Shaping a nanobody against a Reinekea sulfur relay protein

How does a binder grip a surface that mixes exposed strand backbone with acids and small polar side chains? Polar groups give up water when they are covered, so they need new hydrogen-bond partners as well as a close fit. This is the problem posed by our target, a DsrF/TusC family sulfur relay protein from Reinekea. All structures and outcomes here are computed predictions about the interface, not measurements.

Target sequence: MSFNLIIVKSPSYLGRSHLESIEALMSLGLFEIEHRVVFFESGISWLLTGQQPEQEKSIEKQLNALPMYGTENLYFVEEHAGQLFPGQQLNENTAAVTEDTLVSWMHGADHIEVFG

Starting nanobody: EVQLVESGGGLVQPGGSLRLSCAASGFTFSSYYMSWVRQAPGKGLEWIGRISTGGSTDYNPSLKSLVTISRDNSKNTLYLQMNSLRAEDTATYYCARVEAYYPGKPEINLGDLDYWGQGTTVTVSS

Here is the predicted structure of the unmutated complex.
Amino acid sequence: MSFNLIIVKSPSYLGRSHLESIEALMSLGLFEIEHRVVFFESGISWLLTGQQPEQEKSIEKQLNALPMYGTENLYFVEEHAGQLFPGQQLNENTAAVTEDTLVSWMHGADHIEVFG
Amino acid sequence: EVQLVESGGGLVQPGGSLRLSCAASGFTFSSYYMSWVRQAPGKGLEWIGRISTGGSTDYNPSLKSLVTISRDNSKNTLYLQMNSLRAEDTATYYCARVEAYYPGKPEINLGDLDYWGQGTTVTVSS
Repeated sequence: MSFNLIIVKSPSYLGRSHLESIEALMSLGLFEIEHRVVFFESGISWLLTGQQPEQEKSIEKQLNALPMYGTENLYFVEEHAGQLFPGQQLNENTAAVTEDTLVSWMHGADHIEVFG
Repeated sequence: EVQLVESGGGLVQPGGSLRLSCAASGFTFSSYYMSWVRQAPGKGLEWIGRISTGGSTDYNPSLKSLVTISRDNSKNTLYLQMNSLRAEDTATYYCARVEAYYPGKPEINLGDLDYWGQGTTVTVSS
């Protein structure tokens, strides 16, 4: 099965990197090829929900809108979430994958793009 | 090549117990969550439960009292222990590898199982 892999490695709470990443994620639904978006290491901070600062509530809203744009395949690395954000609630529209699943996807992807 | 082969099915009397095994090969078994799913004759698929790489389990609430999932990573083997079996537990039982799961949406338990065994049939009958 053909798919592209998008790895979101680090958040940018400041500057244009954050804005550019959101815009890129929203545009992925324009392509016929499946895109799998994996939040990796500190990139998982994008997925935090609950009692967050108001700016992060805006990020949460934007991520929750991605399926409407066709960007539906959102994942996070389970081991990284457990190590970096233990006990914290993550965006419920994202699925957990193991590190080994991600490695398998990296070997099988048609293209790998890293944001951050 | 990923392969999952279930065994241990057969005929068991009501109230009885049975342990199913799933032999895994072609991937690093210890690095993947695994799941059991069953299908009764003429019915849809019913998720039984999931086990993490470290042995933590999450079960279908309606089956939790009936089943125990375990794994032996040194033998690349997944197990399903079933107790107090009833006629309605008659089904084909499948092991499956978890590609992804939704911790915030437990109702989507079947969605991301990427490899399945061929199944082993359990019949609970007098």

Numbering runs sequentially along each chain and follows no antibody scheme. In the binder's CDR1, Ser31, Tyr32 and Tyr33 face target Glu78, Thr98, Asp100 and Thr101. CDR3 lies along the target's strands and a neighbouring loop, and its Glu99 hydrogen-bonds to target Trp105. Edits always name binder residues, and each mutant is compared with the parent, the best design so far.

K105T, in CDR3, is predicted to disfavor binding. The parent's lysine lies against target Glu92 and Asn93 and hydrogen-bonds to the latter. Threonine may be too short to do the same, but the mutant cannot be placed reliably, so its contacts are unknown.

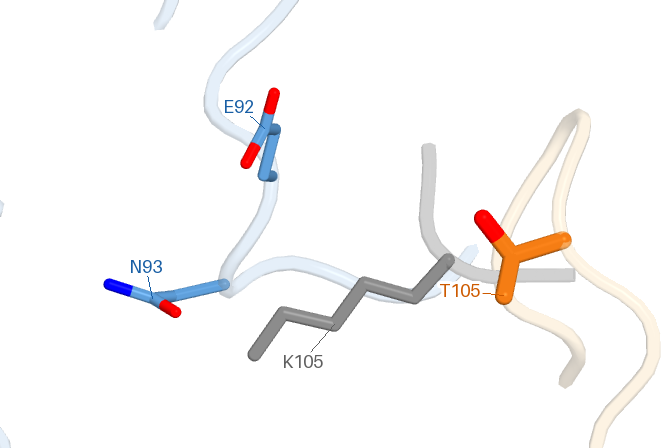
K105T beside target Glu92 and Asn93, with the old side chain gray, the new one orange and target residues blue. Only one of the repeated predictions is pictured each time, with dashes for its possible hydrogen bonds; some don't hold up in repeat predictions, and the text doesn't count them.

Introducing Y32T+P103L sharply lowers predicted affinity. Binder Tyr32 rests against target Asp100 and Thr101, and binder Pro103 against target Phe76 and Ala96. No dependable complex emerges with both replaced. Losing an aromatic face or loosening a proline-stiffened loop could each be responsible.

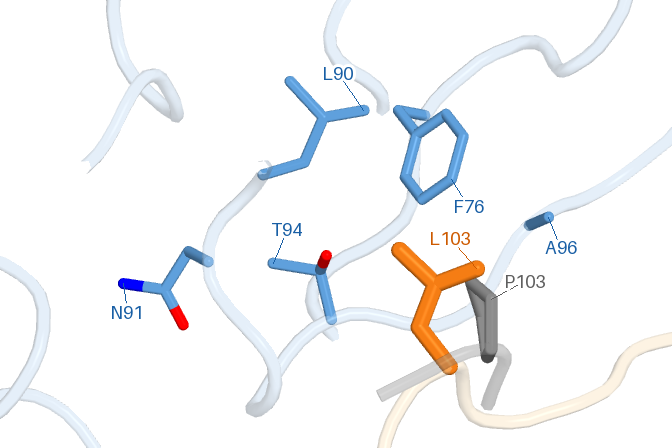
P103L with target Phe76, Thr94 and Ala96.

Y32H+Y101M leaves the modelled hold far looser and the binding geometry uncertain. Binder Tyr101 contacts target Glu78 and Ala96, hydrogen-bonding to the acid and pairing backbone to backbone with the alanine. Methionine has no hydroxyl to offer a carboxylate, although the histidine may share the blame.

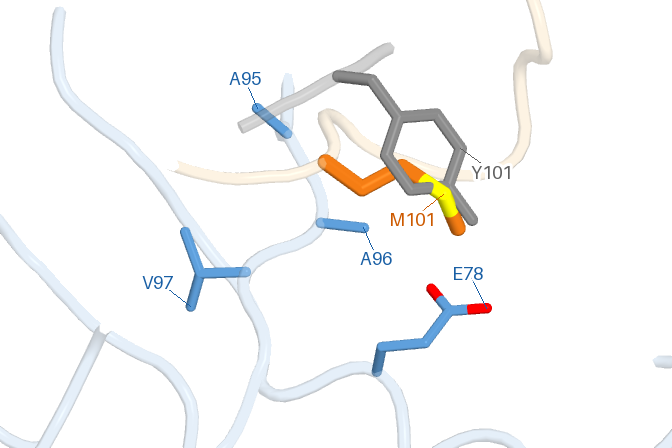
Y101M laid onto the parent's pose, near target Glu78 and Ala96.

Under S31K+Y33N, predicted affinity goes up, and this mutant becomes the parent. Binder Lys31 still touches target Asp100 but lacks serine's hydrogen bond to it. Binder Asn33 keeps the hydrogen bond to target Glu78 while giving up tyrosine's packing against Glu78 and Thr98. Lost contacts do not explain a gain. A positive charge near the aspartate may help, but neither edit is tested alone.

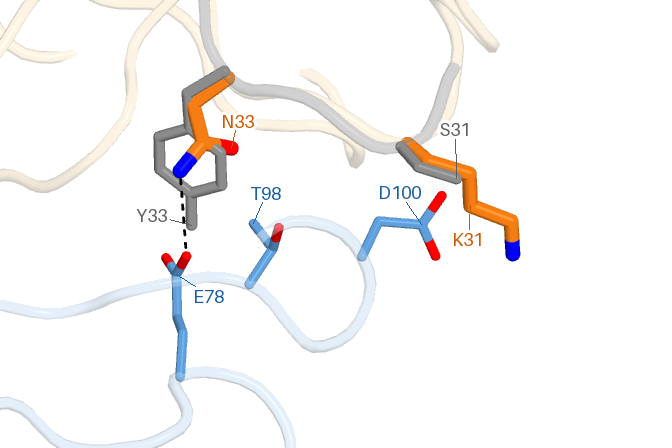
S31K+Y33N with target Glu78, Thr98 and Asp100.

In silico, Y102P should lower affinity greatly. Binder Tyr102 spreads across target Asn93, Thr94 and Ala95, whereas the mutant finds no trustworthy placement. Proline removes the broad ring and also constrains the backbone next to binder Tyr101.

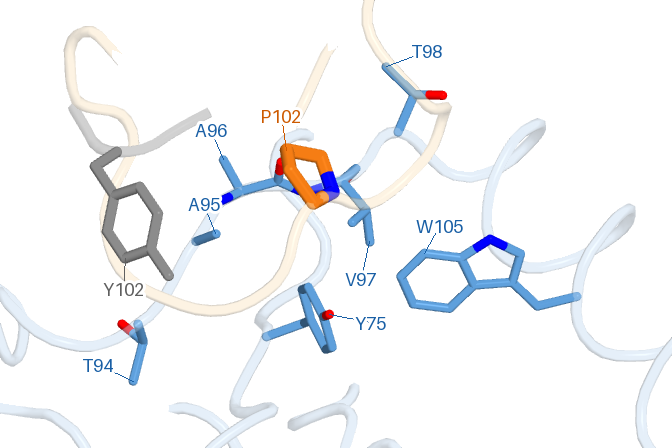
Y102P laid onto the parent's pose, near target Thr94, Ala95 and Ala96.

Now, when it comes to Y102T, predicted binding gets much worse, again without a settled complex. Threonine lacks proline's backbone constraint, so the likelier shared cause is loss of the tyrosine's cover over target Asn93 to Ala95.

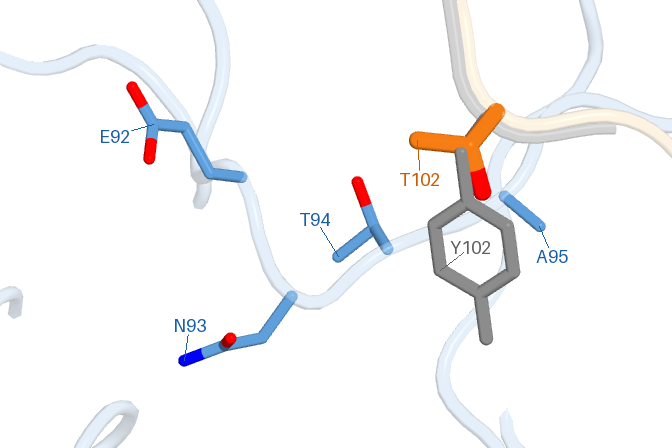
Y102T with target Glu92 through Ala95.

K105P strongly disfavors binding in the prediction. The parent's lysine touches target Glu92 and hydrogen-bonds to Asn93. Proline cannot donate that bond and may distort CDR3, though the mutant's structure is too uncertain to tell.

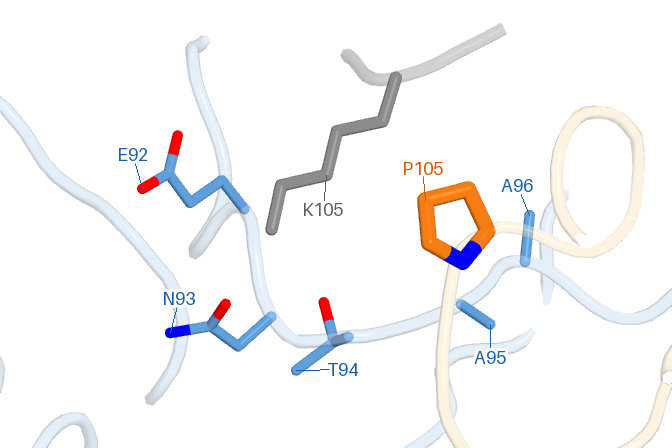
K105P laid onto the parent's pose, near target Glu92 and Asn93.

Introducing N33Q raises computed affinity, and the edit joins S31K in the parent. Binder Asn33 hydrogen-bonds to target Glu78, yet Gln33 makes no lasting contact. The gains appear next door, where binder Tyr32 now lies against target Thr98 and hydrogen-bonds to both Thr98 and Thr101. Binder Lys31 loses its packing against target Asp100, though the two are joined by a salt bridge, and binder Lys105 lets go of target Glu92 and Asn93. Plausibly, releasing position 33 lets CDR1 settle where the tyrosine is better used.

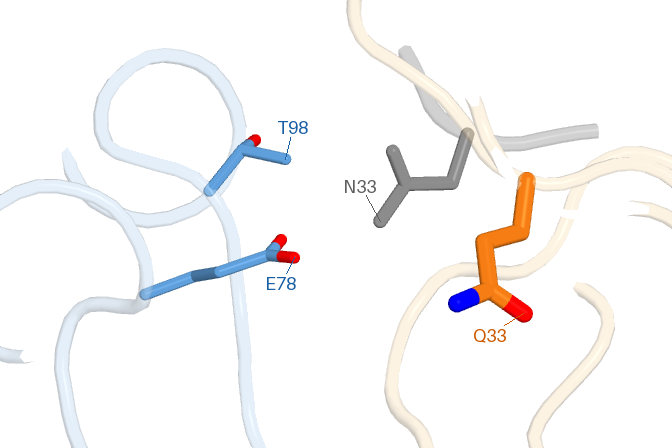
N33Q with target Glu78 and Thr98.

A100L+Y102I leaves the predicted hold far looser than the new parent's. Binder Ala100 sits against target Tyr75, where leucine may be too bulky, and isoleucine replaces the ring covering target Asn93 to Ala95. The complex is poorly defined, and the two effects cannot be separated.

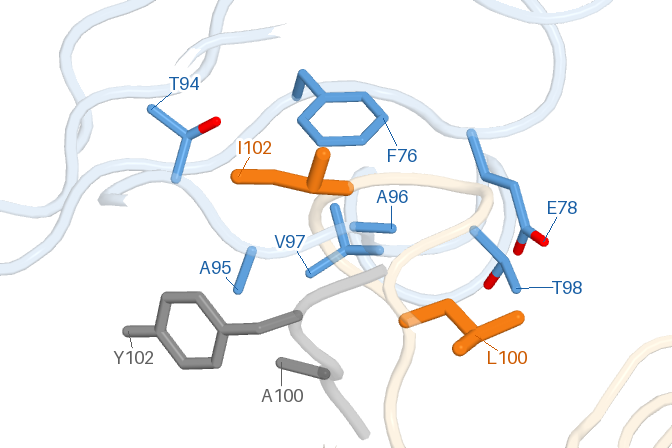
A100L+Y102I laid onto the parent's pose, near target Phe76, Glu78 and Thr94 through Thr98.

Under Y102T, now in the parent carrying Gln33, expected affinity goes down steeply. Once more the binder has no reliable position, which suggests that the new CDR1 hydrogen bonds cannot make up for losing the ring over target Asn93 to Ala95.

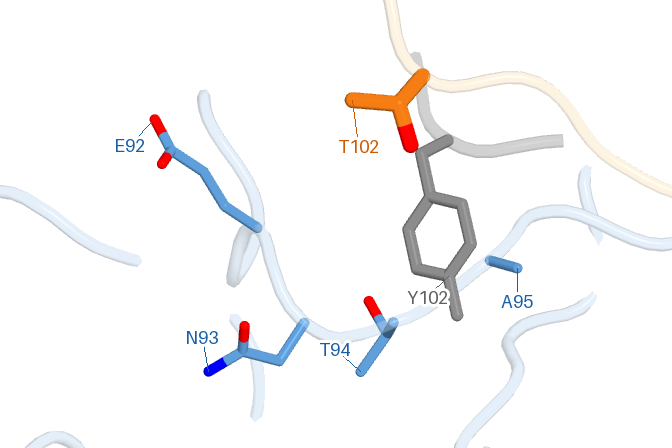
Y102T laid onto the parent's pose, near target Glu92 through Ala95.

In silico, Y101D+Y102L should lower affinity severely. Aspartate brings a negative charge to the position that hydrogen-bonds to target Glu78, inviting repulsion. Leucine is hydrophobic but offers target Asn93 to Ala95 no flat face. Both explanations are inferences, since no clear binding mode emerges.

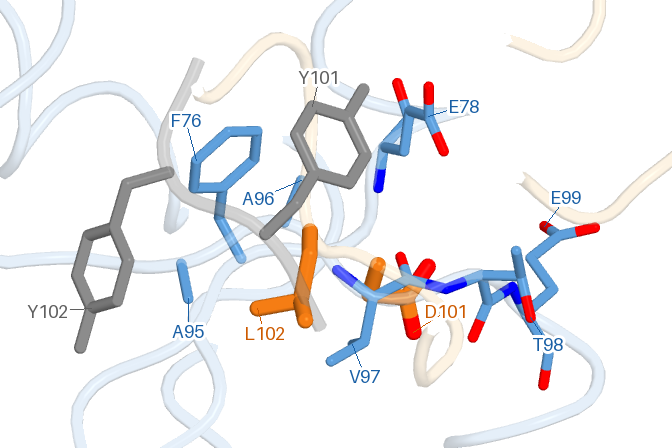
Y101D+Y102L laid onto the parent's pose, near target Glu78, Ala95 and Ala96.

With Y32K+Y102S, modelled binding gets much worse and the arrangement is unresolved. A flexible lysine probably cannot reproduce the ring packing and hydrogen bonds around target Thr98 and Thr101, while serine is too small to span target Asn93 to Ala95.

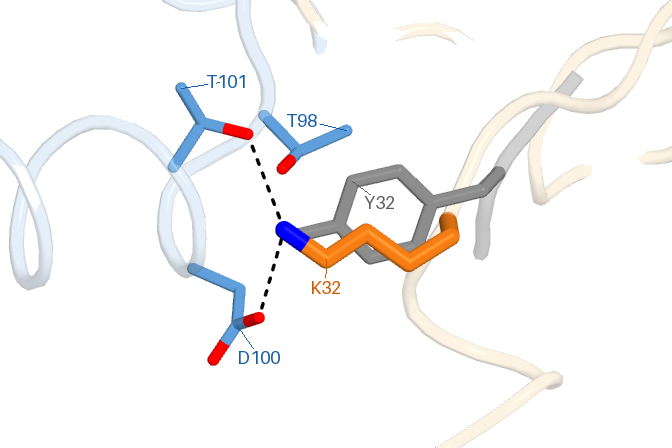
Y32K with target Thr98, Asp100 and Thr101.

Y32L+Y102H is predicted to disfavor binding heavily. Leucine's side chain cannot hydrogen-bond to target Thr98 or Thr101, and histidine offers target Asn93 to Ala95 a smaller, more polar ring. The mutant docks in no convincing way, but this does not tell us how histidine would fare alone.

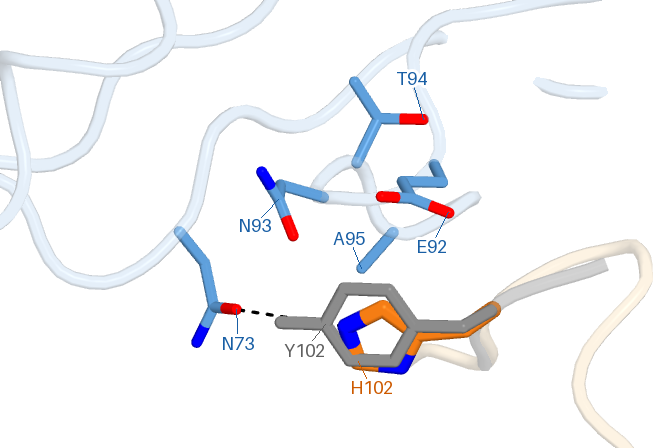
Y102H with target Asn73 and Glu92 through Ala95.

Introducing T28Q+Y32N greatly lowers predicted affinity. Binder position 28 only grazes target Asp100 with either side chain. Binder Asn32 merely brushes target Thr98, losing tyrosine's hydrogen bonds to Thr98 and Thr101 and its packing against Thr98 and Asp100. The contacts point to position 32, where polarity without reach seems insufficient, although T28Q is not ruled out.

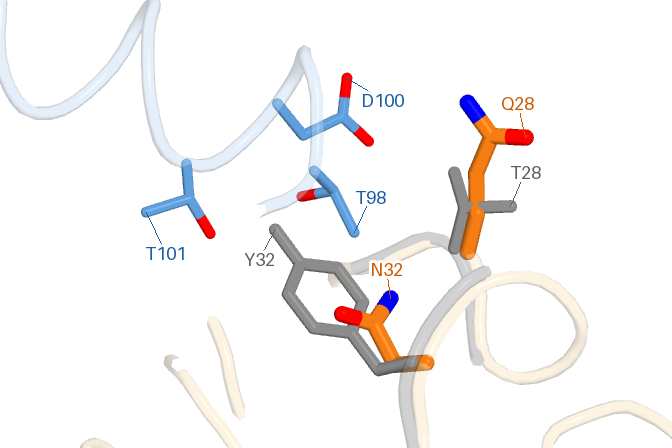
T28Q+Y32N with target Thr98, Asp100 and Thr101.

K31Q+P103Y leaves the computed hold far looser, with no secure placement. Neutral glutamine cannot keep the salt bridge to target Asp100, and tyrosine replaces a compact proline seated against target Phe76. Lost charge, added bulk or a changed loop shape could each contribute.

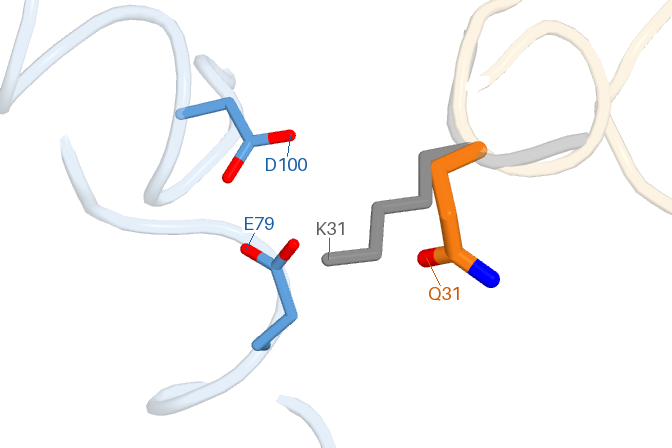
K31Q laid onto the parent's pose, near target Glu79 and Asp100.

Under A100K+Y101G, predicted affinity falls a long way. A long, charged side chain replaces the methyl against target Tyr75. Glycine removes the side chain that meets target Glu78 and may loosen the backbone pairing with target Ala96. The mutant's own contacts remain uncertain.

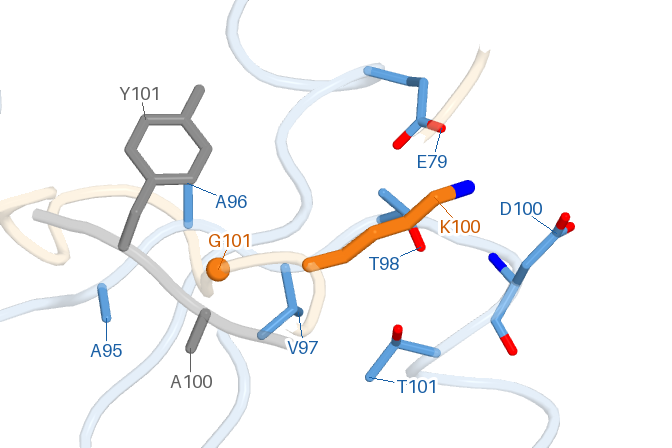
A100K+Y101G laid onto the parent's pose, near target Glu79 and Ala95 through Thr98.

The best design carries S31K+Y33Q relative to the start, reached by way of Asn33, and is predicted to bind far better, with a confidently modelled interface.

Final sequence: EVQLVESGGGLVQPGGSLRLSCAASGFTFSKYQMSWVRQAPGKGLEWIGRISTGGSTDYNPSLKSLVTISRDNSKNTLYLQMNSLRAEDTATYYCARVEAYYPGKPEINLGDLDYWGQGTTVTVSS

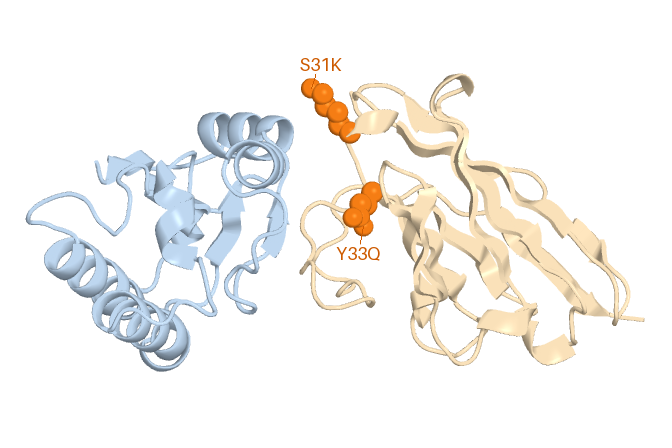
The whole final complex, with the target pale blue, the binder pale orange and the S31K+Y33Q side chains as orange spheres.

The predictions favor a binder built around three tyrosines. Tyr32 supplies a ring and hydrogen bonds at target Thr98 and Thr101, Tyr101 engages target Glu78 while pairing its backbone with target Ala96, and Tyr102 covers target Asn93 to Ala95. The evidence is cleanest for Tyr102, because the other two change only in paired edits. Around them, the favored binder keeps a small Ala100 at target Tyr75, a compact Pro103 at target Phe76, and the untested Glu99 at target Trp105.

In CDR1, the predictions favor a positive residue at 31 facing target Asp100, and glutamine over asparagine at 33, even without a steady contact. They argue against trading the three tyrosines for smaller or aliphatic residues, and against threonine or proline at binder position 105, although its lysine makes no steady contact in the best design.